# Substitutions in a nanobody directed at the NfeD-like C-terminal domain

The target is the NfeD-like C-terminal, partner-binding domain.

Target sequence: MHSDLSPSGRTGVLLVGTRGQRGPGEVLIRIRGGLETFLAWSDTELPKGTTVLVVDTRGRRTVDVVAWDASEPTS

Starting nanobody (VHH), numbered sequentially along the chain: EVQLQASGGGLVQPGGSLRLSCAASGIDVEDFSWSWYRQAPGKQREVVATITRNRYTKYQDSVEGRFTISRDMAKNTVYLQMNSLKPEDTAVYFCNAYGTSGVRLTYWGQGTQVTVSS

Co-folded model of the target and the binder:
Amino acid sequence: MHSDLSPSGRTGVLLVGTRGQRGPGEVLIRIRGGLETFLAWSDTELPKGTTVLVVDTRGRRTVDVVAWDASEPTS
Amino acid sequence: EVQLQASGGGLVQPGGSLRLSCAASGIDVEDFSWSWYRQAPGKQREVVATITRNRYTKYQDSVEGRFTISRDMAKNTVYLQMNSLKPEDTAVYFCNAYGTSGVRLTYWGQGTQVTVSS
């Protein structure tokens, strides 16, 4: 369904929480048959451990993410 | 200035279909990633479908195969086609735009009620 070459459309878990506009976190994504870490930006702060969906890429192993499972509506 | 107008909800029998529309103004659909969320009474709002700016789609397991998210650049509108509707799909549905490149803004449409009942 999705290409194994792109992180867009994949889910992952934040290893380092995001800080909204103040800075990226880090997301671990299963891709290309392995696990890879990307810098992750989001609009709001998302804590470490949050499951996120990659909605876009910025190149150089940097992605944009949103919370995927709404298990915690407050941050 | 930015407005997302969600519409197309209604009352439908189980097995029926609805198409939700999210008409955007003040932003171009192609510049954002888009999601549909739903919120049933007494439950948390959950994402059900997403289309990324580069056109990857993802669906919650409970709706995959039944729902299709799409966009129409000419009409500047995002759609959610809902087929084979079940009573558990009853919820208020919201569209959401997430700005990625250089714009760290999220926009929400107002909800549109979908009720699946005999």

Every structure and binding effect described here is computed, not measured.

1. Aspartate in place of Asn54 and phenylalanine in place of Tyr98 in the binder produce predicted binding about equal to that of the reference (the best design so far, here the starting one). In CDR3, Phe98 keeps the tyrosine's packing against target Val55 and Val66 but loses Asp43 and Asp64. In CDR2, Asn54 grazes target Ser6 and Ser8, whereas Asp54 lies near the like charge of target Asp56. Neither substitution is carried forward.

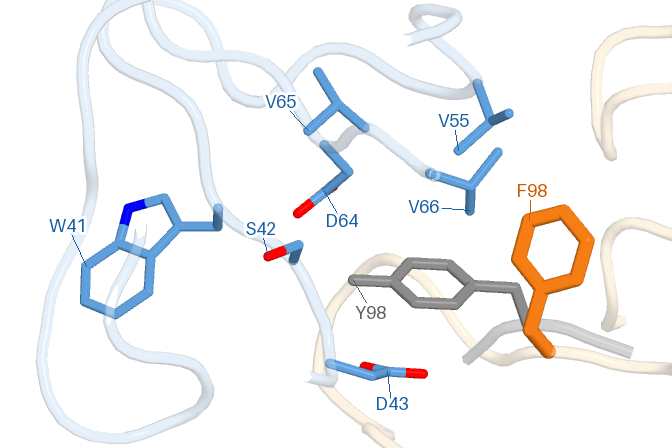
Phenylalanine (orange) in place of binder Tyr98 (gray), with target residues including Asp43, Val55, Asp64 and Val66 in blue. The close-ups each come from a single predicted structure, whose polar contacts are dashed; a bond that most other predictions lack is treated as absent in the text.

2. Asparagine in place of Arg53, phenylalanine in place of Lys58 and isoleucine in place of Thr100 are of interest because together they impair predicted binding. In the reference's CDR2, Arg53 forms a salt bridge with target Asp56, and Lys58 lies against target Thr11, Leu53 and Trp68. Binder Thr100 makes only marginal contact. The variant cannot be placed reliably, so loss of those CDR2 interactions is only a plausible cause.

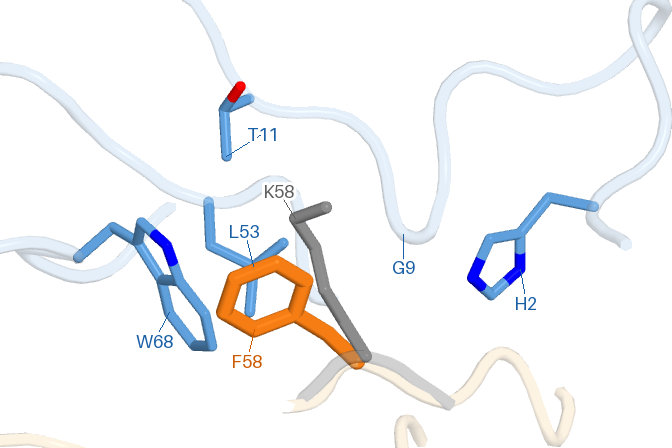
Phenylalanine in place of binder Lys58, overlaid on the reference pose near target Thr11, Leu53 and Trp68.

3. If the binder takes on valine in place of Thr50 and histidine in place of both Tyr56 and Tyr98, its engagement is predicted to be roughly preserved. Val50 in CDR2 meets target Leu53 as the similarly shaped threonine does. His56 gives up packing along target Ser3, Ser6, Ser8 and Gly9, His98 retains only target Val55, and binder Gln44 leaves target Pro73. These losses do not explain the level result, and the reference stands.

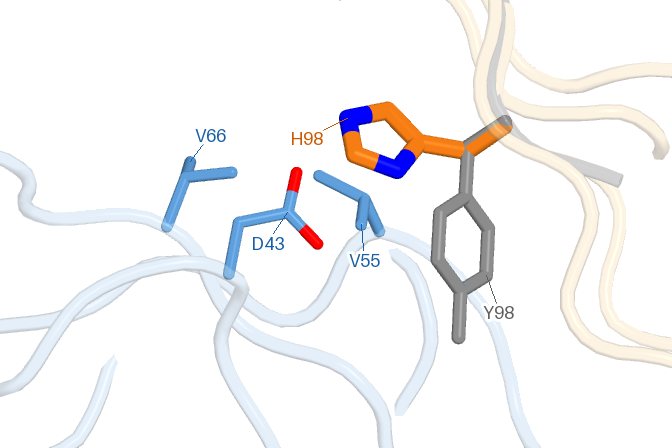
Histidine in place of binder Tyr98 near target Asp43, Val55 and Val66, with the earlier binder overlaid on the new pose.

4. Isoleucine in place of Tyr98 with glutamate in place of Arg104, set against the reference, gives worse predicted binding. Arg104 in CDR3 rests on target Trp41 close to target Arg58, so charge reversal might seem helpful. However, the variant also removes the broadly contacting Tyr98 ring, and without a dependable model of the complex neither change can be singled out.

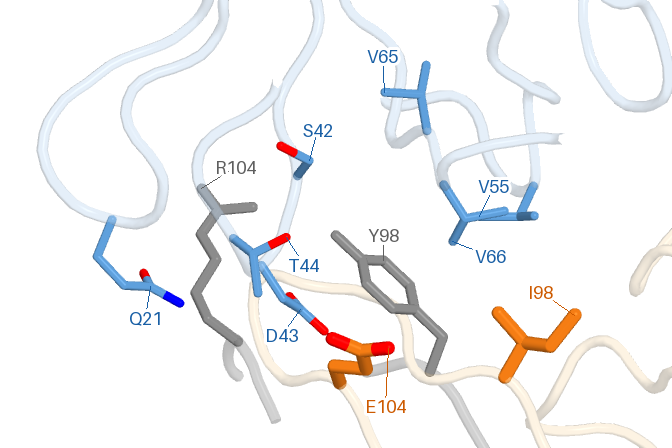
Isoleucine and glutamate in place of binder Tyr98 and Arg104, with target Gln21, Asp43, Val55 and Val66.

5. As for isoleucine in place of Thr52 and proline in place of Tyr98, the binder is predicted to bind about as well as before. Both original residues contact target Val55, and proline lacks tyrosine's reach and hydroxyl. The variant's binding geometry is uncertain, leaving this tolerance unexplained, and it is not adopted.

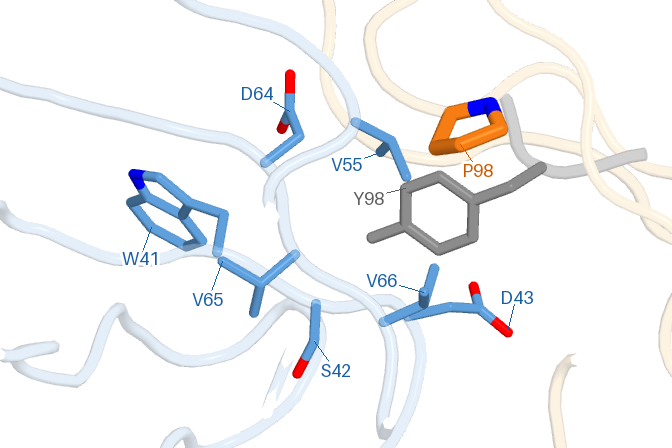
Proline in place of binder Tyr98, with target Asp43, Val55, Asp64 and Val66.

6. Arginine in place of Ser33 and serine in place of Tyr56 render the binder less potent in predicted binding. Ser33 in CDR1 sits against target Val55 and hydrogen-bonds to its backbone. Arginine may be too large there, and serine cannot cover the target's serine-rich N-terminal stretch as Tyr56 does, but no reliable pose tests either idea.

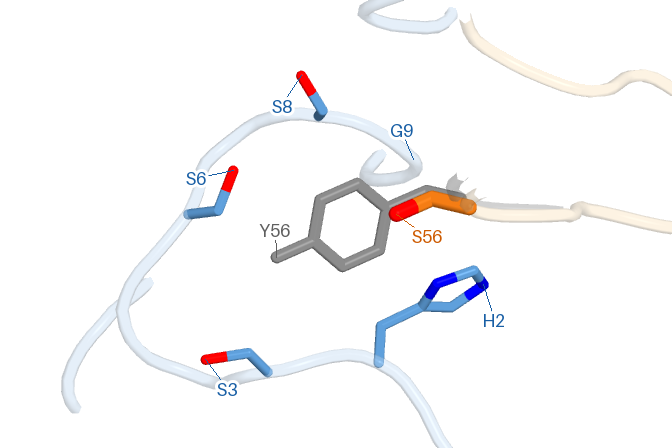
Serine in place of binder Tyr56, overlaid on the reference pose near target Ser3, Ser6, Ser8 and Gly9.

7. Aspartate in place of Ser33, asparagine in place of Tyr56 and serine in place of Lys58 produce looser predicted binding than the reference. The complex is poorly defined. By inference, a charge beside target Val55 could be costly, as could shortening the side chains that reach target Ser8, Leu53 and Trp68.

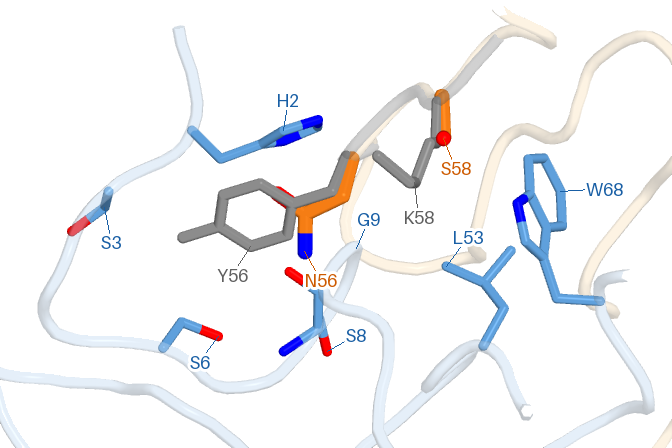
Asparagine and serine in place of binder Tyr56 and Lys58, overlaid on the reference pose near target Ser6, Ser8, Leu53 and Trp68.

8. Aspartate in place of Asn54, on its own, merits attention because it improves predicted binding. Both side chains only brush target Ser6 and Ser8, so the contacts do not account for the gain. Its absence in variant 1 suggests that Phe98 offsets it there. The Asp54 design becomes the reference.

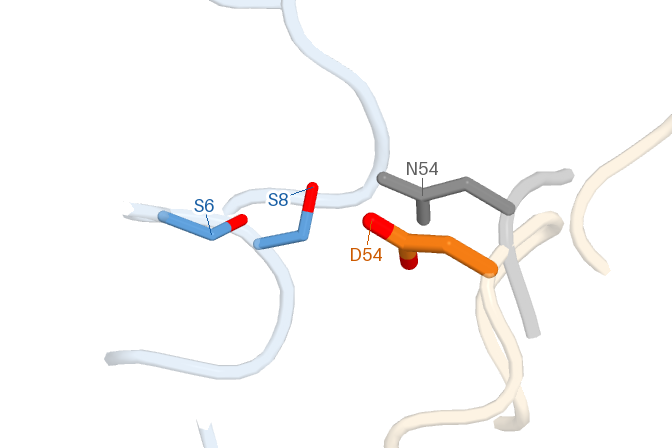
Aspartate in place of binder Asn54, with target Ser6 and Ser8.

9. If CDR3 takes on histidine in place of Thr100, glutamate in place of Val103 and asparagine in place of Thr106, engagement is expected to be enhanced. His100 trades threonine's packing against target Asp56 for light contact with Asp56, Thr57, Arg58 and Asp64. Asn106 keeps a hydrogen bond to target Asp43. Val103 skims target Arg58, so glutamate might add a distant attraction, although it makes no stable contact. The source of the gain is unclear, and all three substitutions enter the reference.

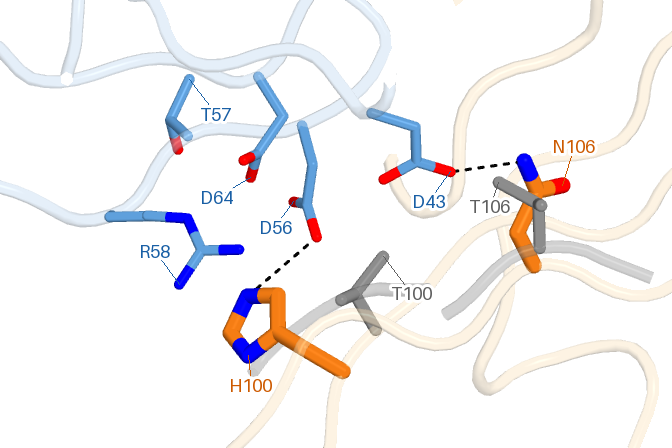
Histidine and asparagine in place of binder Thr100 and Thr106, with target Asp43, Asp56, Arg58 and Asp64.

10. Phenylalanine in place of His100, set against the new reference, gives about equivalent predicted binding. The ring settles against target Arg58, where histidine makes only glancing contact. Aromatic rings often pair well with arginine, but no clear benefit follows here and His100 stays.

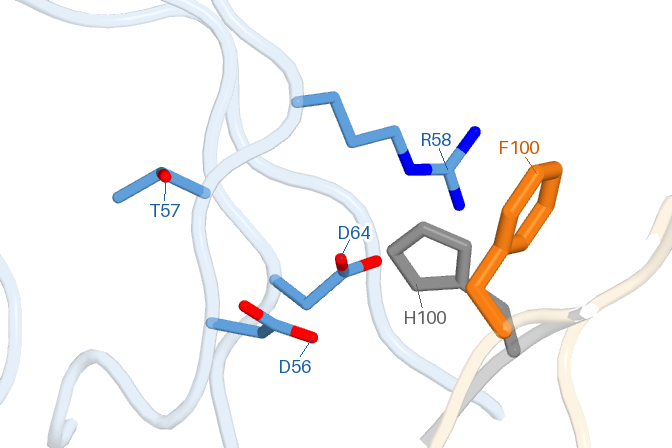
Phenylalanine in place of binder His100, with target Asp56, Thr57, Arg58 and Asp64.

11. As for threonine in place of Tyr98, the binder ends up with worse predicted binding. In this reference the tyrosine packs against target Val55 and Asp64 and hydrogen-bonds to the latter. Threonine scarcely reaches target Val55 and Val66 and is probably too short to do both jobs. Binder Thr52 also loses its packing against target Ser8.

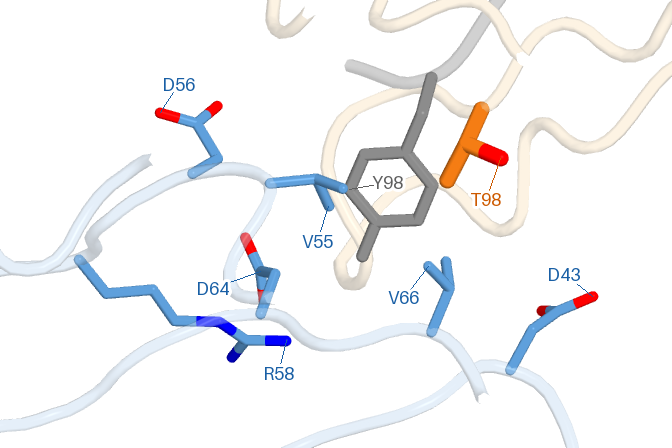
Threonine in place of binder Tyr98, with target Val55, Asp64 and Val66.

12. Leucine in place of Tyr98 renders the binder less potent in the prediction. Although larger than threonine, it too only grazes target Val55 and Val66, and it cannot hydrogen-bond to target Asp64. Binder Ser33 loses its bond to the target backbone, and binder Thr52 its packing against target Ser8. Hydrophobicity alone appears insufficient at position 98 in this reference.

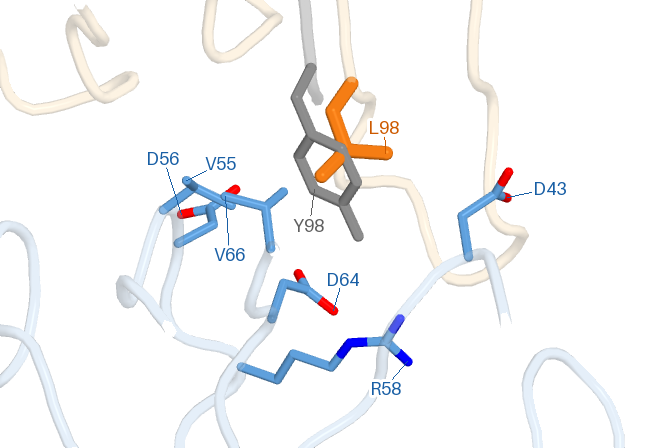
Leucine in place of binder Tyr98, with target Val55, Asp64 and Val66.

13. Glycine in place of Asp54 and arginine in place of Tyr98 produce far looser predicted binding than the reference. Asp54 by now hydrogen-bonds to target Ser8, and glycine removes its side chain while arginine replaces the ring that covers target Val55. Either change may contribute, but no trustworthy pose distinguishes them.

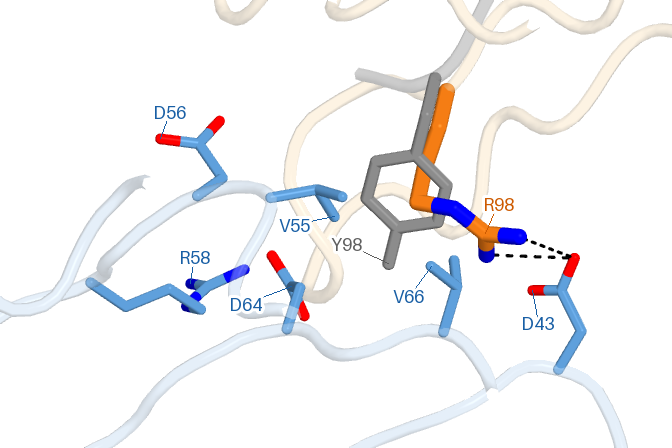
Arginine in place of binder Tyr98, with target Asp43, Val55, Arg58 and Asp64.

14. Leucine in place of Tyr56 and valine in place of Arg104 are of interest because they impair predicted binding. Tyr56 lies along target His2, Ser3, Ser6 and Ser8 and bonds to the Ser3 backbone, whereas leucine merely brushes Ser8 and Gly9. Val104 still touches target Asp43 but cannot form arginine's salt bridge with it. Binder Thr52 also loses packing, and these losses apparently outweigh a new contact between binder Tyr98 and target Val66.

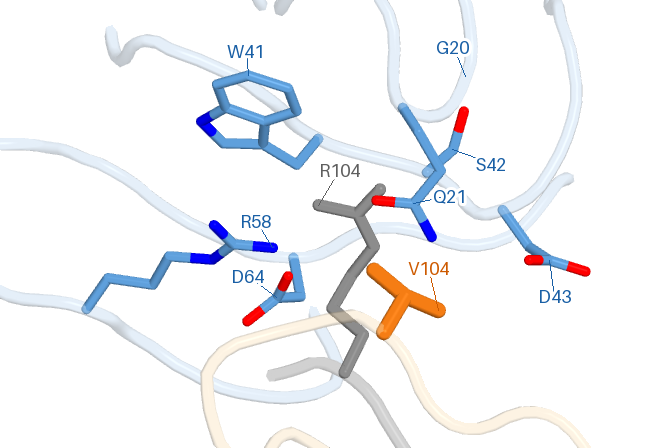
Valine in place of binder Arg104, with target Trp41, Asp43 and Arg58.

15. If the binder takes on asparagine in place of Tyr56, histidine in place of Tyr98 and leucine in place of Asn106, its engagement is expected to be impaired. Asn56 touches target His2 and bonds to the backbone of His2 and Ser8. His98 keeps the packing against target Val55 and Asp64 but not the hydrogen bond, and Leu106 loses the bond to target Asp43. Leaving these carboxylates without their partners may contribute to the decline.

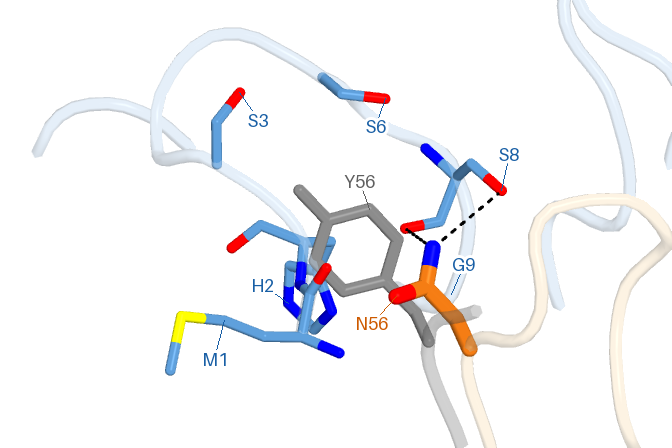
Asparagine in place of binder Tyr56, with target His2, Ser3, Ser6 and Ser8.

16. Alanine in place of Tyr56 with tryptophan in place of Arg104, set against the reference, gives far better predicted binding. Trp104 forgoes the salt bridge but spreads over target Trp41, Ser42, Asp43 and Asp64, and removes a positive charge near target Arg58. Ala56 exchanges the tyrosine's contacts for a hydrogen bond from its own backbone to target His2. Binder Thr52 now hydrogen-bonds to target Ser8, Tyr98 bonds to the backbone of target Asp43, and Lys58 reaches target Thr11, while binder Ser33 and Gln60 lose bonds to the target backbone. The indole's broad packing is a plausible cause, but neither substitution is tested alone. Both enter the reference.

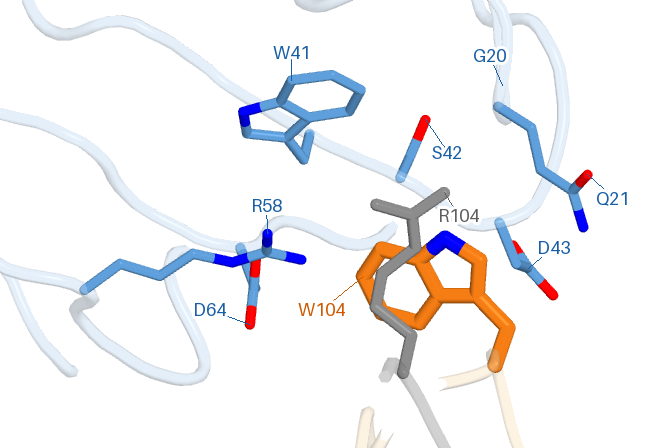
Tryptophan in place of binder Arg104, with target Trp41, Ser42, Asp43, Arg58 and Asp64.

17. As for valine in place of Thr52, the binder ends up with far worse predicted binding. Threonine rests on target Val55 while hydrogen-bonding to target Ser8, and valine has nearly the same shape without the hydroxyl. Although the variant cannot be positioned reliably, this points to the hydrogen bond. The starting design lacks that bond, which may be why variant 5 tolerates isoleucine.

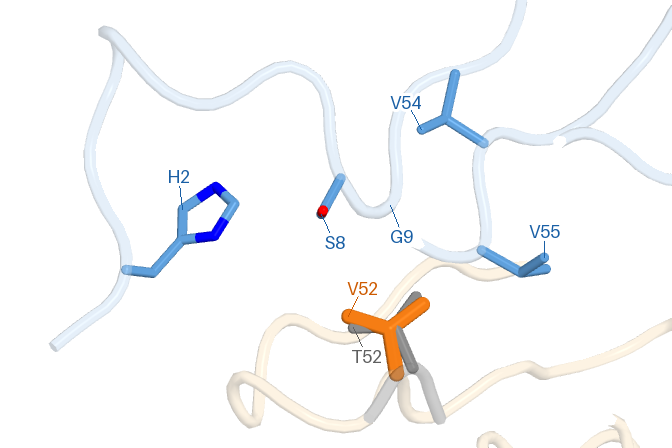
Valine in place of binder Thr52, with target Ser8, Gly9 and Val55.

18. Tryptophan in place of Thr52 renders the binder far less potent in predicted binding. It contacts target Gly9, Leu53 and Val55 and bonds to the Val55 backbone, but the binder shifts. Target Ser8 loses its hydrogen bonds from binder positions 52 and 54, and binder Lys58 leaves target Thr11. Despite some new contacts from binder Ser33 and Ala56, the bulky ring seems to disrupt more than it adds.

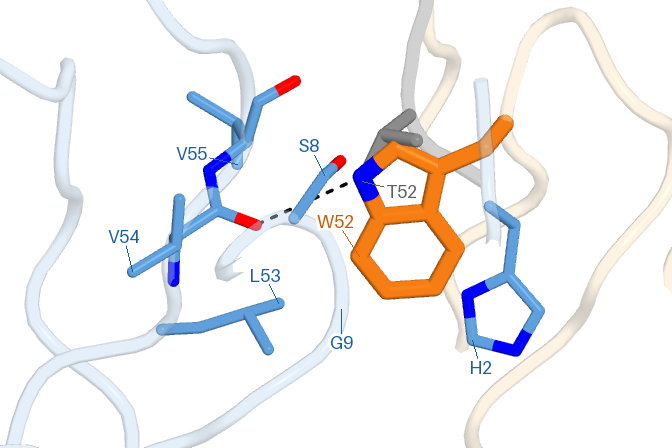
Tryptophan in place of binder Thr52, with target Ser8, Gly9, Leu53 and Val55.

19. Isoleucine in place of Ser33 and phenylalanine in place of His100 produce far looser predicted binding than the reference. Ile33 still meets target Val55, but Phe100 lacks the contact that His100 now makes with target Arg58. Binder Gln60 loses its packing against target Trp68, and Tyr98 its bond to the backbone of target Val65. The neutral result for Phe100 in variant 10 casts suspicion on bulk at position 33, although that comparison uses a different reference.

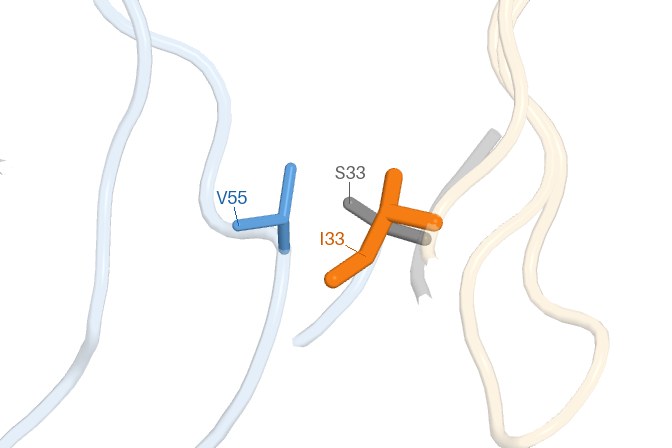
Isoleucine in place of binder Ser33, with target Val55.

Variant 16 is the best design overall, carrying Asp54, Ala56, His100, Glu103, Trp104 and Asn106. It is predicted to bind far better than the starting nanobody, and its interface is modelled with moderate confidence.

Final sequence: EVQLQASGGGLVQPGGSLRLSCAASGIDVEDFSWSWYRQAPGKQREVVATITRDRATKYQDSVEGRFTISRDMAKNTVYLQMNSLKPEDTAVYFCNAYGHSGEWLNYWGQGTQVTVSS

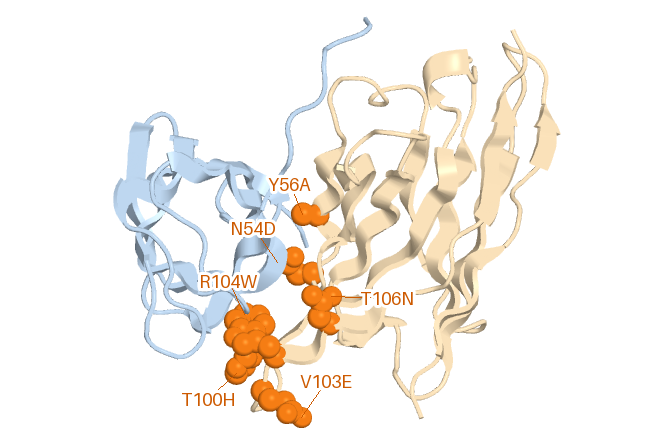
The final complex, with the target in pale blue, the binder in pale orange and the side chains that differ from the start as orange spheres.

The predictions favor a binder that covers the target's Leu53, Val55 and Val66 while supplying hydrogen bonds to Ser8 and Asp43. In CDR3, tyrosine at 98 offers both packing and polar contact. Some early combinations tolerate its loss, but no variant lacking it improves on its reference. Tryptophan at 104, favored together with alanine at 56, covers target Trp41 through Asp43. Asn106 adds a bond to target Asp43, and His100 rests against target Arg58.

In CDR2, the predictions favor a small hydroxyl-bearing side chain at 52 and aspartate at 54, both bonded to target Ser8, while the backbone of binder residues 54 to 56 holds target His2. The final model also retains contacts that no single substitution tests: Arg53 pairs with target Asp56, the long Lys58 spans target Thr11, Leu53 and Trp68, and framework Val47 and Gln60 meet that same tryptophan. Position 33 appears best left small and uncharged, although it is only ever changed alongside others. The predictions argue against threonine or leucine at 98 and, most strongly, against removing the hydroxyl or adding bulk at 52 once its bond to target Ser8 is in place.